The target is an IclR family transcriptional regulator from Streptomyces griseoruber.

Target sequence: MTQDDLRERARPVLEELGRRTDENIHLSVPDGESLVLIDKVPSTRPVQTVAQVGERVPMILTASGWAYLSRLPVSERTPRIPPVVDLATGARLTRKEVLAELEAVAGRGFAVNPGRWRPDVSAVGSAISDRQGQPVAALSISLPSYRLTGDLHEPYGQLVMEATERISAELARR

Starting binder sequence: MERLVKIIDSDTGKVLSELLDARVDFHSGPYIRVDGLRFPKTKEFKIKIDEETNTITLIVKER

A model of the two together, with the target as the first chain:
């Protein structure tokens, strides 16, 4: 599976999700302790989040990252989490607290990032799996924090999960 | 003195966000960048600077 093949198969799904939300849609793949943005569909709105293809973002502070980590076996999650995670909000999470949240993410199927890395940027994300059920990528709806009201967590979560399920099914066909 | 960046909806006058110590970059081509957001340099976008309060107000049209 190449990045070009993933990007090509995912693109129609990204575009549909963009039409339904009119927010930035990001497709990312893991590389070490980061995710690398490999494709995006920009919002038509004047105010948008900033991201460029090729940009690296931390797994431990992003919705895409938490969605990806939640699909790993528990034994593989722990070494990727620092003992203390400092949030942009000024709050701190312990490794134990992050692991507990990743279990919740695994259970519901999506992650919400309410400004943990950059306070003004929020996101809702879910993981893409290959034929073997291994997480290989993540998809997110990225938007200014002031546009992510609490009532959007569940609807956007369902939309991004539907999108990643469609992409995962597409990957399984070949 | 800490810098405050306020984002105000031009249609409603509502304060959409307040960002403390946000980094503002005026040199991003057709955009102004404030931390993780970008704002287009259009006629509808307005900037007010109040040096007494160290506040930058961005007045934006959402749609």
């Amino acid at each position: 599976m190449t990045q070009d093949d993933l990007r090509e198969r995912a693109r129609p799904v990204l575009e549909e999700l963009g039409r339904r939300t009119d927010e930035n849609i990001h497709l990312s793949v893991p590389d070490g302790e980061s995710l690398v943005l490999i494709d995006k569909v920009p919002s038509t709105r004047p105010v948008q989040t900033v991201a460029q293809v090729g940009e690296r973002v931390p797994m431990i502070l992003t919705a895409s990252g938490w969605a990806y980590l939640s699909r790993l076996p528990v034994s593989e999650r722990t070494p990727r989490i620092p003992p203390v995670v400092d949030l942009a909000t000024g709050a701190r999470l312990t490794r134990k607290e992050v692991l507990a949240e990743l279990e919740a993410v695994a259970g519901r199927g999506f992650a919400v990032n309410p400004g943990r890395w950059r306070p003004d940027v929020s996101a809702v994300g879910s993981a893409i799996s290959d034929r073997q059920g291994q997480p290989v990528a993540a998809l997110s709806i990225s938007l200014p924090s002031y546009r992510l009201t609490g009532d959007l967590h569940e609807p956007y979560g369902q939309l991004v999960m539907e999108a990643t399920e469609r992409i995962s099914a597409e990957l399984a066909r070949r | 003195m800490e810098r405050l960046v306020k984002i105000i909806d031009s249609d409603t006058g509502k304060v959409l966000s307040e960002l403390l110590d946000a980094r503002v970059d005026f040199h991003s081509g057709p955009y102004i960048r404030v931390d993780g957001l970008r704002f287009p340099k259009t006629k509808e976008f307005k900037i007010k600077i109040d040096e007494e309060t160290n506040t930058i107000t961005l007045i934006v049209k959402e749609r």

All structures and binding outcomes here are computational predictions, not assay measurements.

## Position 37, glutamine

Problem: The binder's L37 rests against target T49, D120 and P144. Does L to Q at position 37 make the binder stick better?

Solution: No, predicted binding is far worse, and the starting design remains the reference. The variant has no reliable pose to inspect, but a polar amide probably suits this spot less than leucine's hydrocarbon.

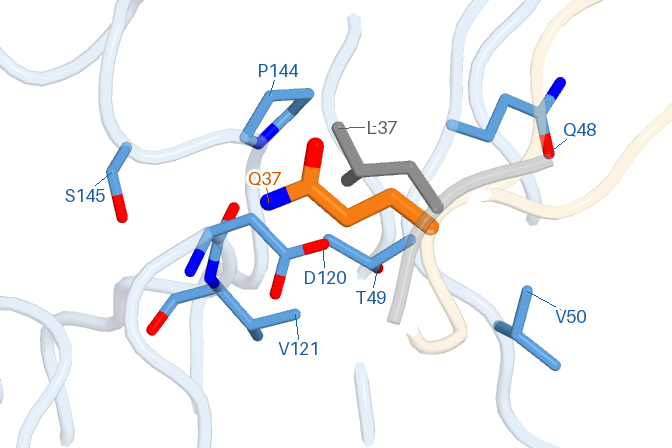
L to Q at position 37, overlaid on the earlier pose near target T49, D120 and P144, with the old side chain gray, the new one orange and target residues blue. Here and below, any dashes link polar atoms that lie close in one sampled model; the discussion ignores those that don't recur across predictions.

## Positions 62 and 63

Problem: Binder E62 hydrogen-bonds to target Y146, lies against it and forms a salt bridge with target R147. Binder R63 grazes target R45. True or false: E to Y at position 62 with R to Q at position 63 would cost some binding.

Solution: True, the predicted loss is large, and both are dropped. No dependable pose emerges. Tyrosine cannot supply the salt bridge, a plausible cause, though either replacement could be responsible.

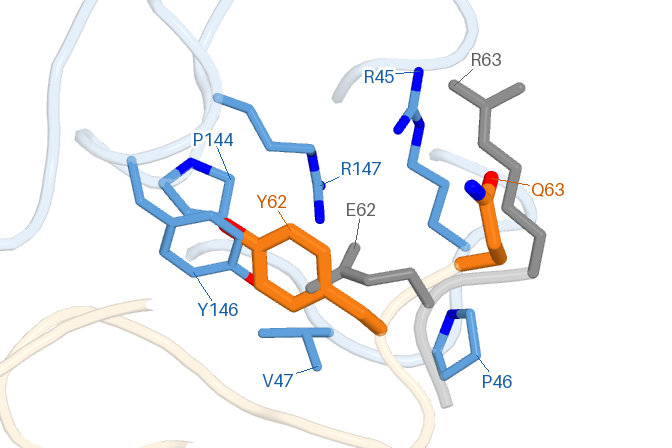
E to Y at position 62 and R to Q at position 63, overlaid on the earlier pose near target R45, Y146 and R147.

## Positions 36 and 62

Problem: Binder G36, in a loop, makes backbone hydrogen bonds to target V50 and D120, while E62 engages target Y146 and R147. Imagine G to H at position 36 with E to D at position 62. How would affinity compare?

Solution: Predicted affinity is higher, and this becomes the reference. H36 keeps the backbone bonds, hydrogen-bonds to target R118 and D120, and nestles against both and V121. D62 preserves glutamate's contacts and also touches target V47. Histidine's added contacts could explain the gain, but this variant cannot separate the two replacements.

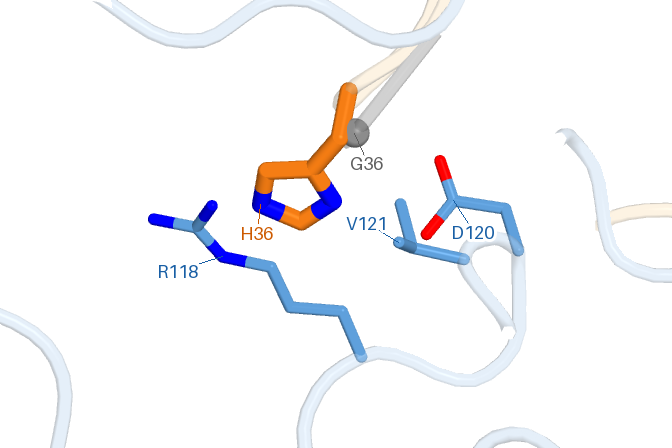
G to H at position 36, beside target R118, D120 and V121.

## Positions 37 and 61

Problem: Binder L37 meets target T49, D120 and P144, and binder K61 only brushes target P46. Is complex formation favored or disfavored by L to F at position 37 with K to I at position 61?

Solution: Strongly disfavored in the prediction, so neither is kept. The pose is uncertain. An aromatic ring may be too bulky for leucine's place, although the isoleucine could share the blame.

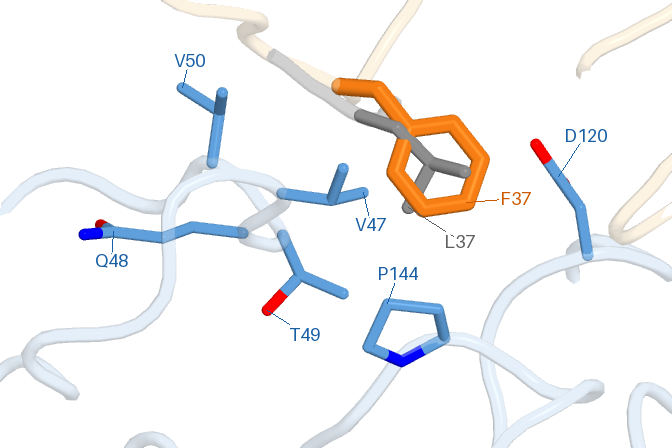
L to F at position 37, near target T49, D120 and P144.

## Position 37, valine

Problem: The reference still has L37 against target T49, D120 and P144. Is the variant with L to V at position 37 going to bind worse?

Solution: Yes, it is predicted to bind far worse, and leucine stays. V37 reaches target D120 and P144 but misses T49. Binder S17 also loses touch with target Y146, as do binder V60 and D62 with target V47. Being nonpolar seems insufficient here: leucine's length and shape probably matter too.

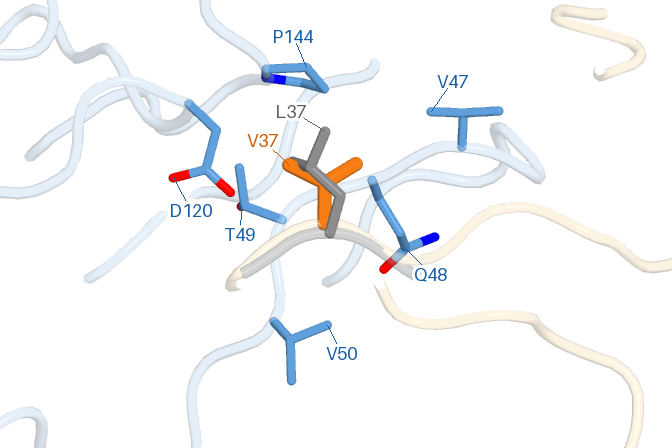
L to V at position 37, near target T49, D120 and P144.

## Positions 36 and 63

Problem: Binder H36 fits against target R118, D120 and V121, while binder R63 skims target R45 and P46. Does H to R at position 36 with R to Q at position 63 improve binding?

Solution: No, computed binding is far worse, and both are discarded. No trustworthy pose is found. Arginine might pair with target D120, but it would also bring positive charge near target R118. The effect of Q63 remains unseparated.

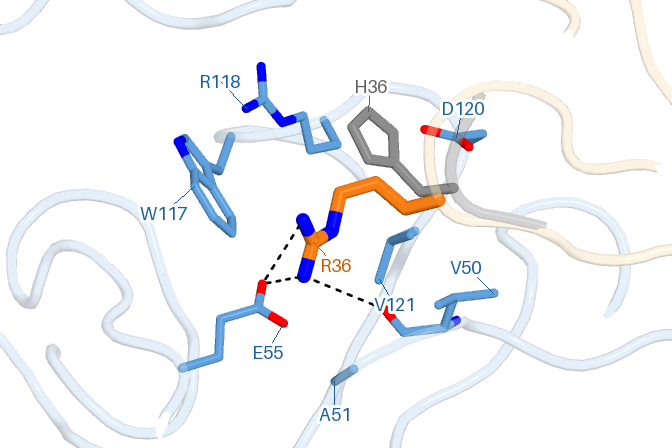
H to R at position 36, near target R118, D120 and V121.

## Position 36, glycine

Problem: Binder H36 hydrogen-bonds to target R118 and D120 and touches V121. True or false: H to G at position 36, with D62 left in place, would cost some binding.

Solution: True, much of the predicted binding is lost, so histidine stays. The backbone bonds to target V50 and D120 survive, but the side-chain contacts vanish. Binder R33 now sits near the like-charged target R118, and binder S17 leaves target Y146. This isolates the histidine and suggests that it drove the earlier gain.

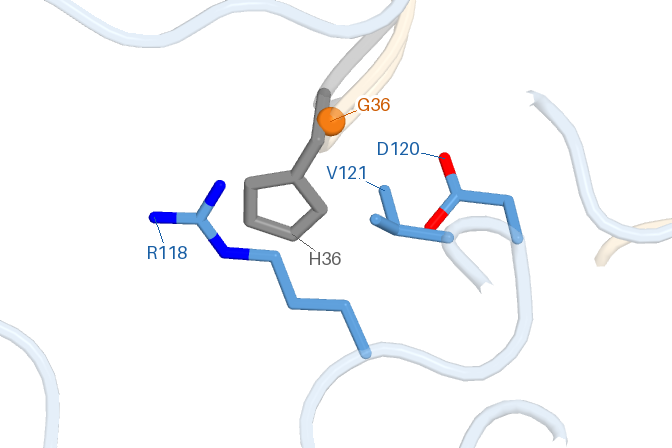
H to G at position 36, beside target R118, D120 and V121.

## Positions 38 and 39

Problem: Binder R38 hydrogen-bonds to target Q48 through both backbone and side chain, and lies across Q48 and V50. Binder F39 touches target V47. Imagine R to D at position 38 with F to I at position 39. How would affinity compare?

Solution: Predicted affinity is far lower, and the reference stands. D38 keeps the backbone bond and the V50 contact but loses its other contacts with Q48. I39 still meets V47. Binder S17, H36 and V60 also shed contacts. Aspartate may be too short, though the smaller residue at 39 could contribute.

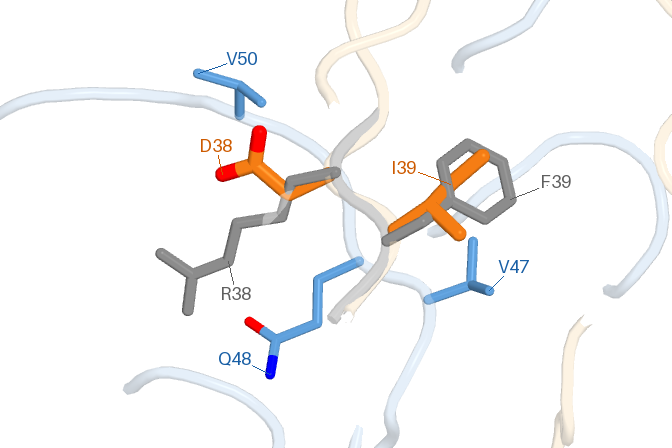
R to D at position 38 and F to I at position 39, with target V47, Q48 and V50.

## Position 40

Problem: Binder P40 sits against target P46, in the strand that runs alongside the target's own. Is complex formation favored or disfavored by P to L at position 40?

Solution: Favored in the prediction, making this the new reference. L40 still touches target P46 and adds a backbone hydrogen bond to it, and binder T42 now reaches P46 too. Proline has no backbone NH to donate, so leucine probably helps by extending the strand pairing.

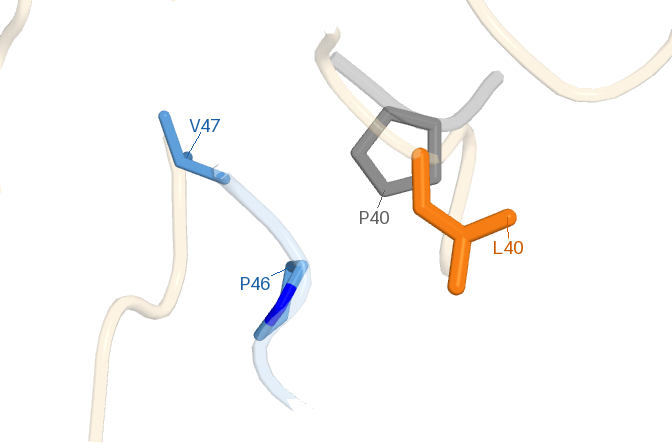
P to L at position 40, beside target P46 and V47.

## Position 33

Problem: Binder R33 leans on target V50. Is the variant with R to Q at position 33 going to bind worse?

Solution: No, it is expected to bind about equally, and the reference is unchanged. Q33 keeps the V50 contact, which apparently needs no charge. Elsewhere, binder R63 comes near the like-charged target R45.

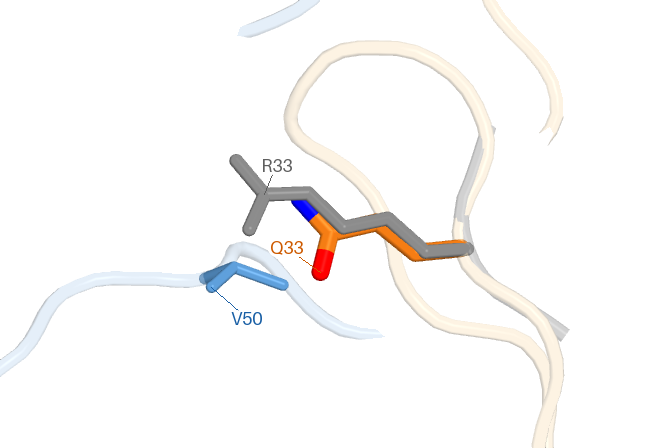
R to Q at position 33, beside target V50.

## Position 45

Problem: Binder F45 lies in a loop with no lasting target contact. Does F to V at position 45 make the binder stick better?

Solution: No, predicted binding stays roughly where it was, and phenylalanine is retained. V45 grazes target P46 while binder T42 slips off it. Both contacts seem peripheral.

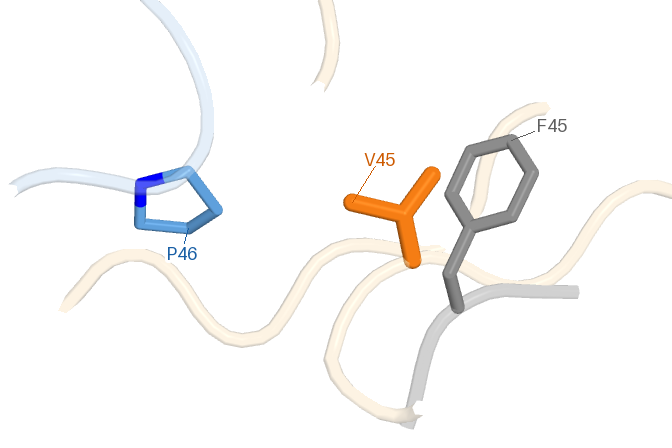
F to V at position 45, near target P46.

## Positions 28 and 38

Problem: Binder S28 makes no consistent target contact, whereas R38 hydrogen-bonds to target Q48 and covers Q48 and V50. True or false: S to G at position 28 with R to K at position 38 would cost some binding.

Solution: True, predicted binding falls, and neither is kept. G28 stays clear of the target. K38 retains the packing and backbone bond but not the side-chain hydrogen bond to Q48. Binder H36 and T42 lose target V121 and P46, respectively, and binder R63 nears target R45. The missing hydrogen bond is a plausible cause, but glycine could also loosen its loop.

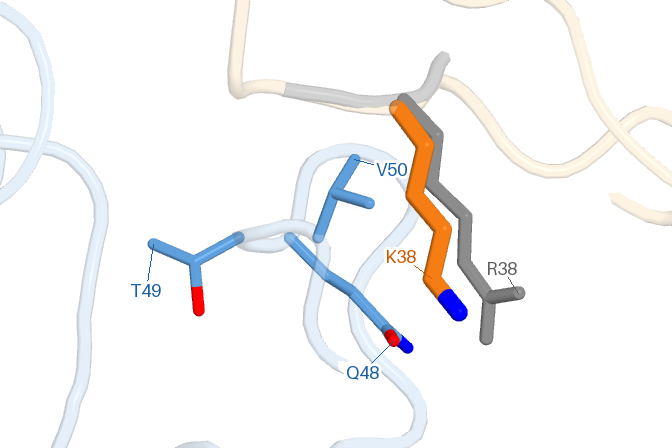
R to K at position 38, beside target Q48, T49 and V50.

## Position 61

Problem: Binder K61 makes only glancing contact with target P46. Imagine a variant differing only by K to R at position 61. How would affinity compare?

Solution: Predicted affinity is higher, and R61 joins the reference. Arginine settles against target P46. Since the charge is unchanged, its longer reach and broad, flat tip probably account for the gain.

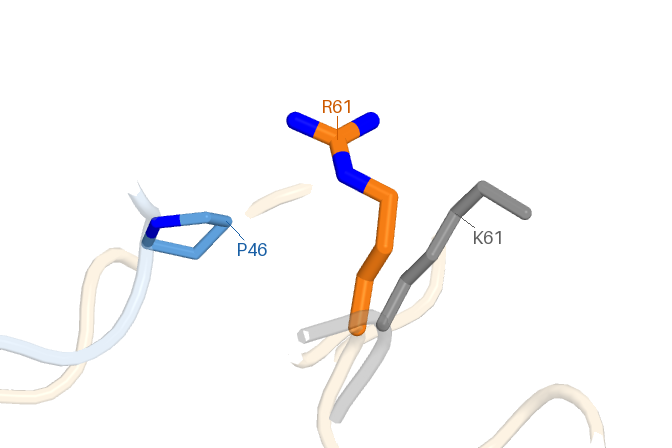
K to R at position 61, beside target P46.

## Positions 42 and 44

Problem: Binder T42 touches target P46, and binder E44 has no regular partner on the target. Is complex formation favored or disfavored by T to S at position 42 with E to D at position 44?

Solution: Neither, as the prediction hardly moves, and the reference stays. Neither new residue holds a target contact, while binder D62 picks up target V47. The T42 contact again looks dispensable.

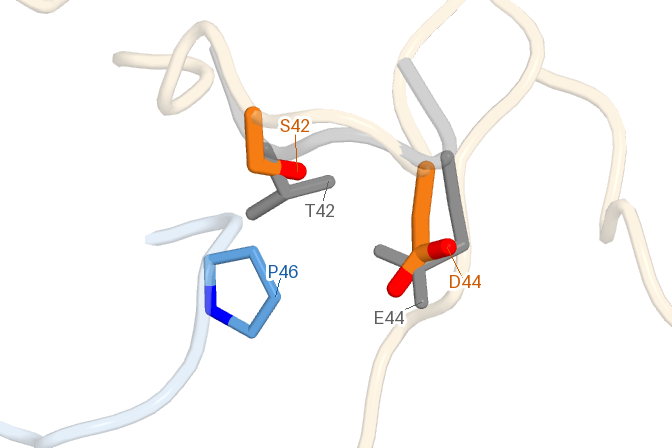
T to S at position 42 and E to D at position 44, near target P46.

## Positions 60 and 62

Problem: Binder V60 rests on target V47, and D62 hydrogen-bonds to target Y146 and pairs with R147. Is the variant with V to I at position 60 and D to I at position 62 going to bind worse?

Solution: Yes, far worse by prediction, so both are rejected. I60 only skims target V47 and Y146. I62 touches Y146 but offers neither hydrogen bond nor salt bridge, and binder S17 and T42 lose their contacts. Removing the acid is a likely cause, although I60 may contribute.

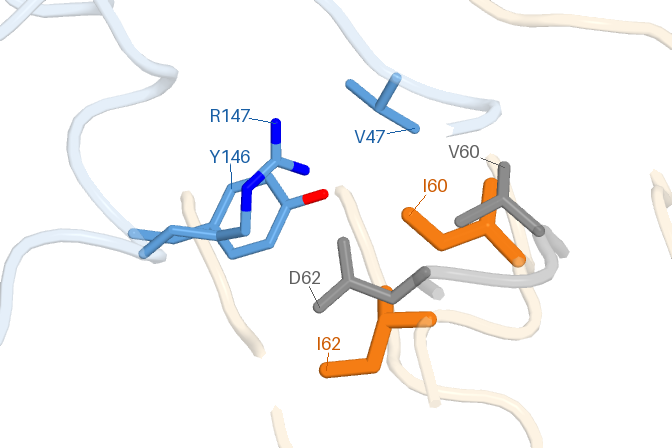
V to I at position 60 and D to I at position 62, with target V47, Y146 and R147.

## Position 33, with R61 present

Problem: Binder R33 still touches target V50. Does R to Q at position 33 improve binding in this reference?

Solution: No, predicted binding is again about level, and arginine stays. Glutamine makes the same V50 contact, so either side chain seems adequate.

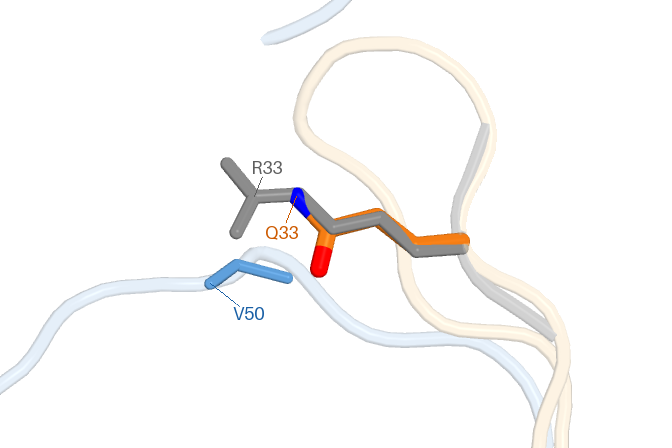
R to Q at position 33, next to target V50.

## What the target wants

The best design carries G to H at position 36, P to L at position 40, K to R at position 61 and E to D at position 62. It is predicted to bind far better than the starting design, with a confidently modelled interface.

Final binder sequence: MERLVKIIDSDTGKVLSELLDARVDFHSGPYIRVDHLRFLKTKEFKIKIDEETNTITLIVRDR

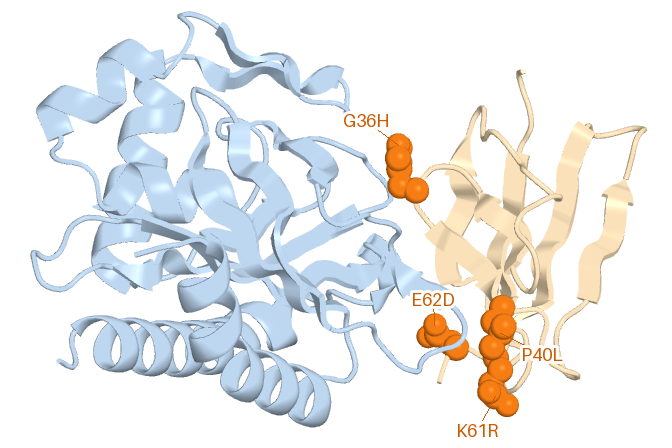
The final complex, with the target pale blue, the binder pale orange and side chains that differ from the start as orange spheres.

The predictions favor a binder whose residues 36 to 40 pair, backbone to backbone, with target V50, Q48 and P46. Along that stretch, they favor histidine at 36 against target R118, D120 and V121, leucine at 37 against target T49, D120 and P144, and a backbone NH donor such as leucine at 40. Arginine at 61 suits target P46.

With less certainty, because they were only changed in pairs, the predictions favor arginine at 38 for target Q48, an acid at 62 for target Y146 and R147, and keeping F39 and V60 against target V47. Binder positions 33, 42, 44 and 45 tolerate the replacements tried.

The things to avoid are glycine at 36, a polar or shorter side chain at 37 and proline at 40, and probably also arginine at 36, an aromatic ring at 37 and loss of the negative charge at 62.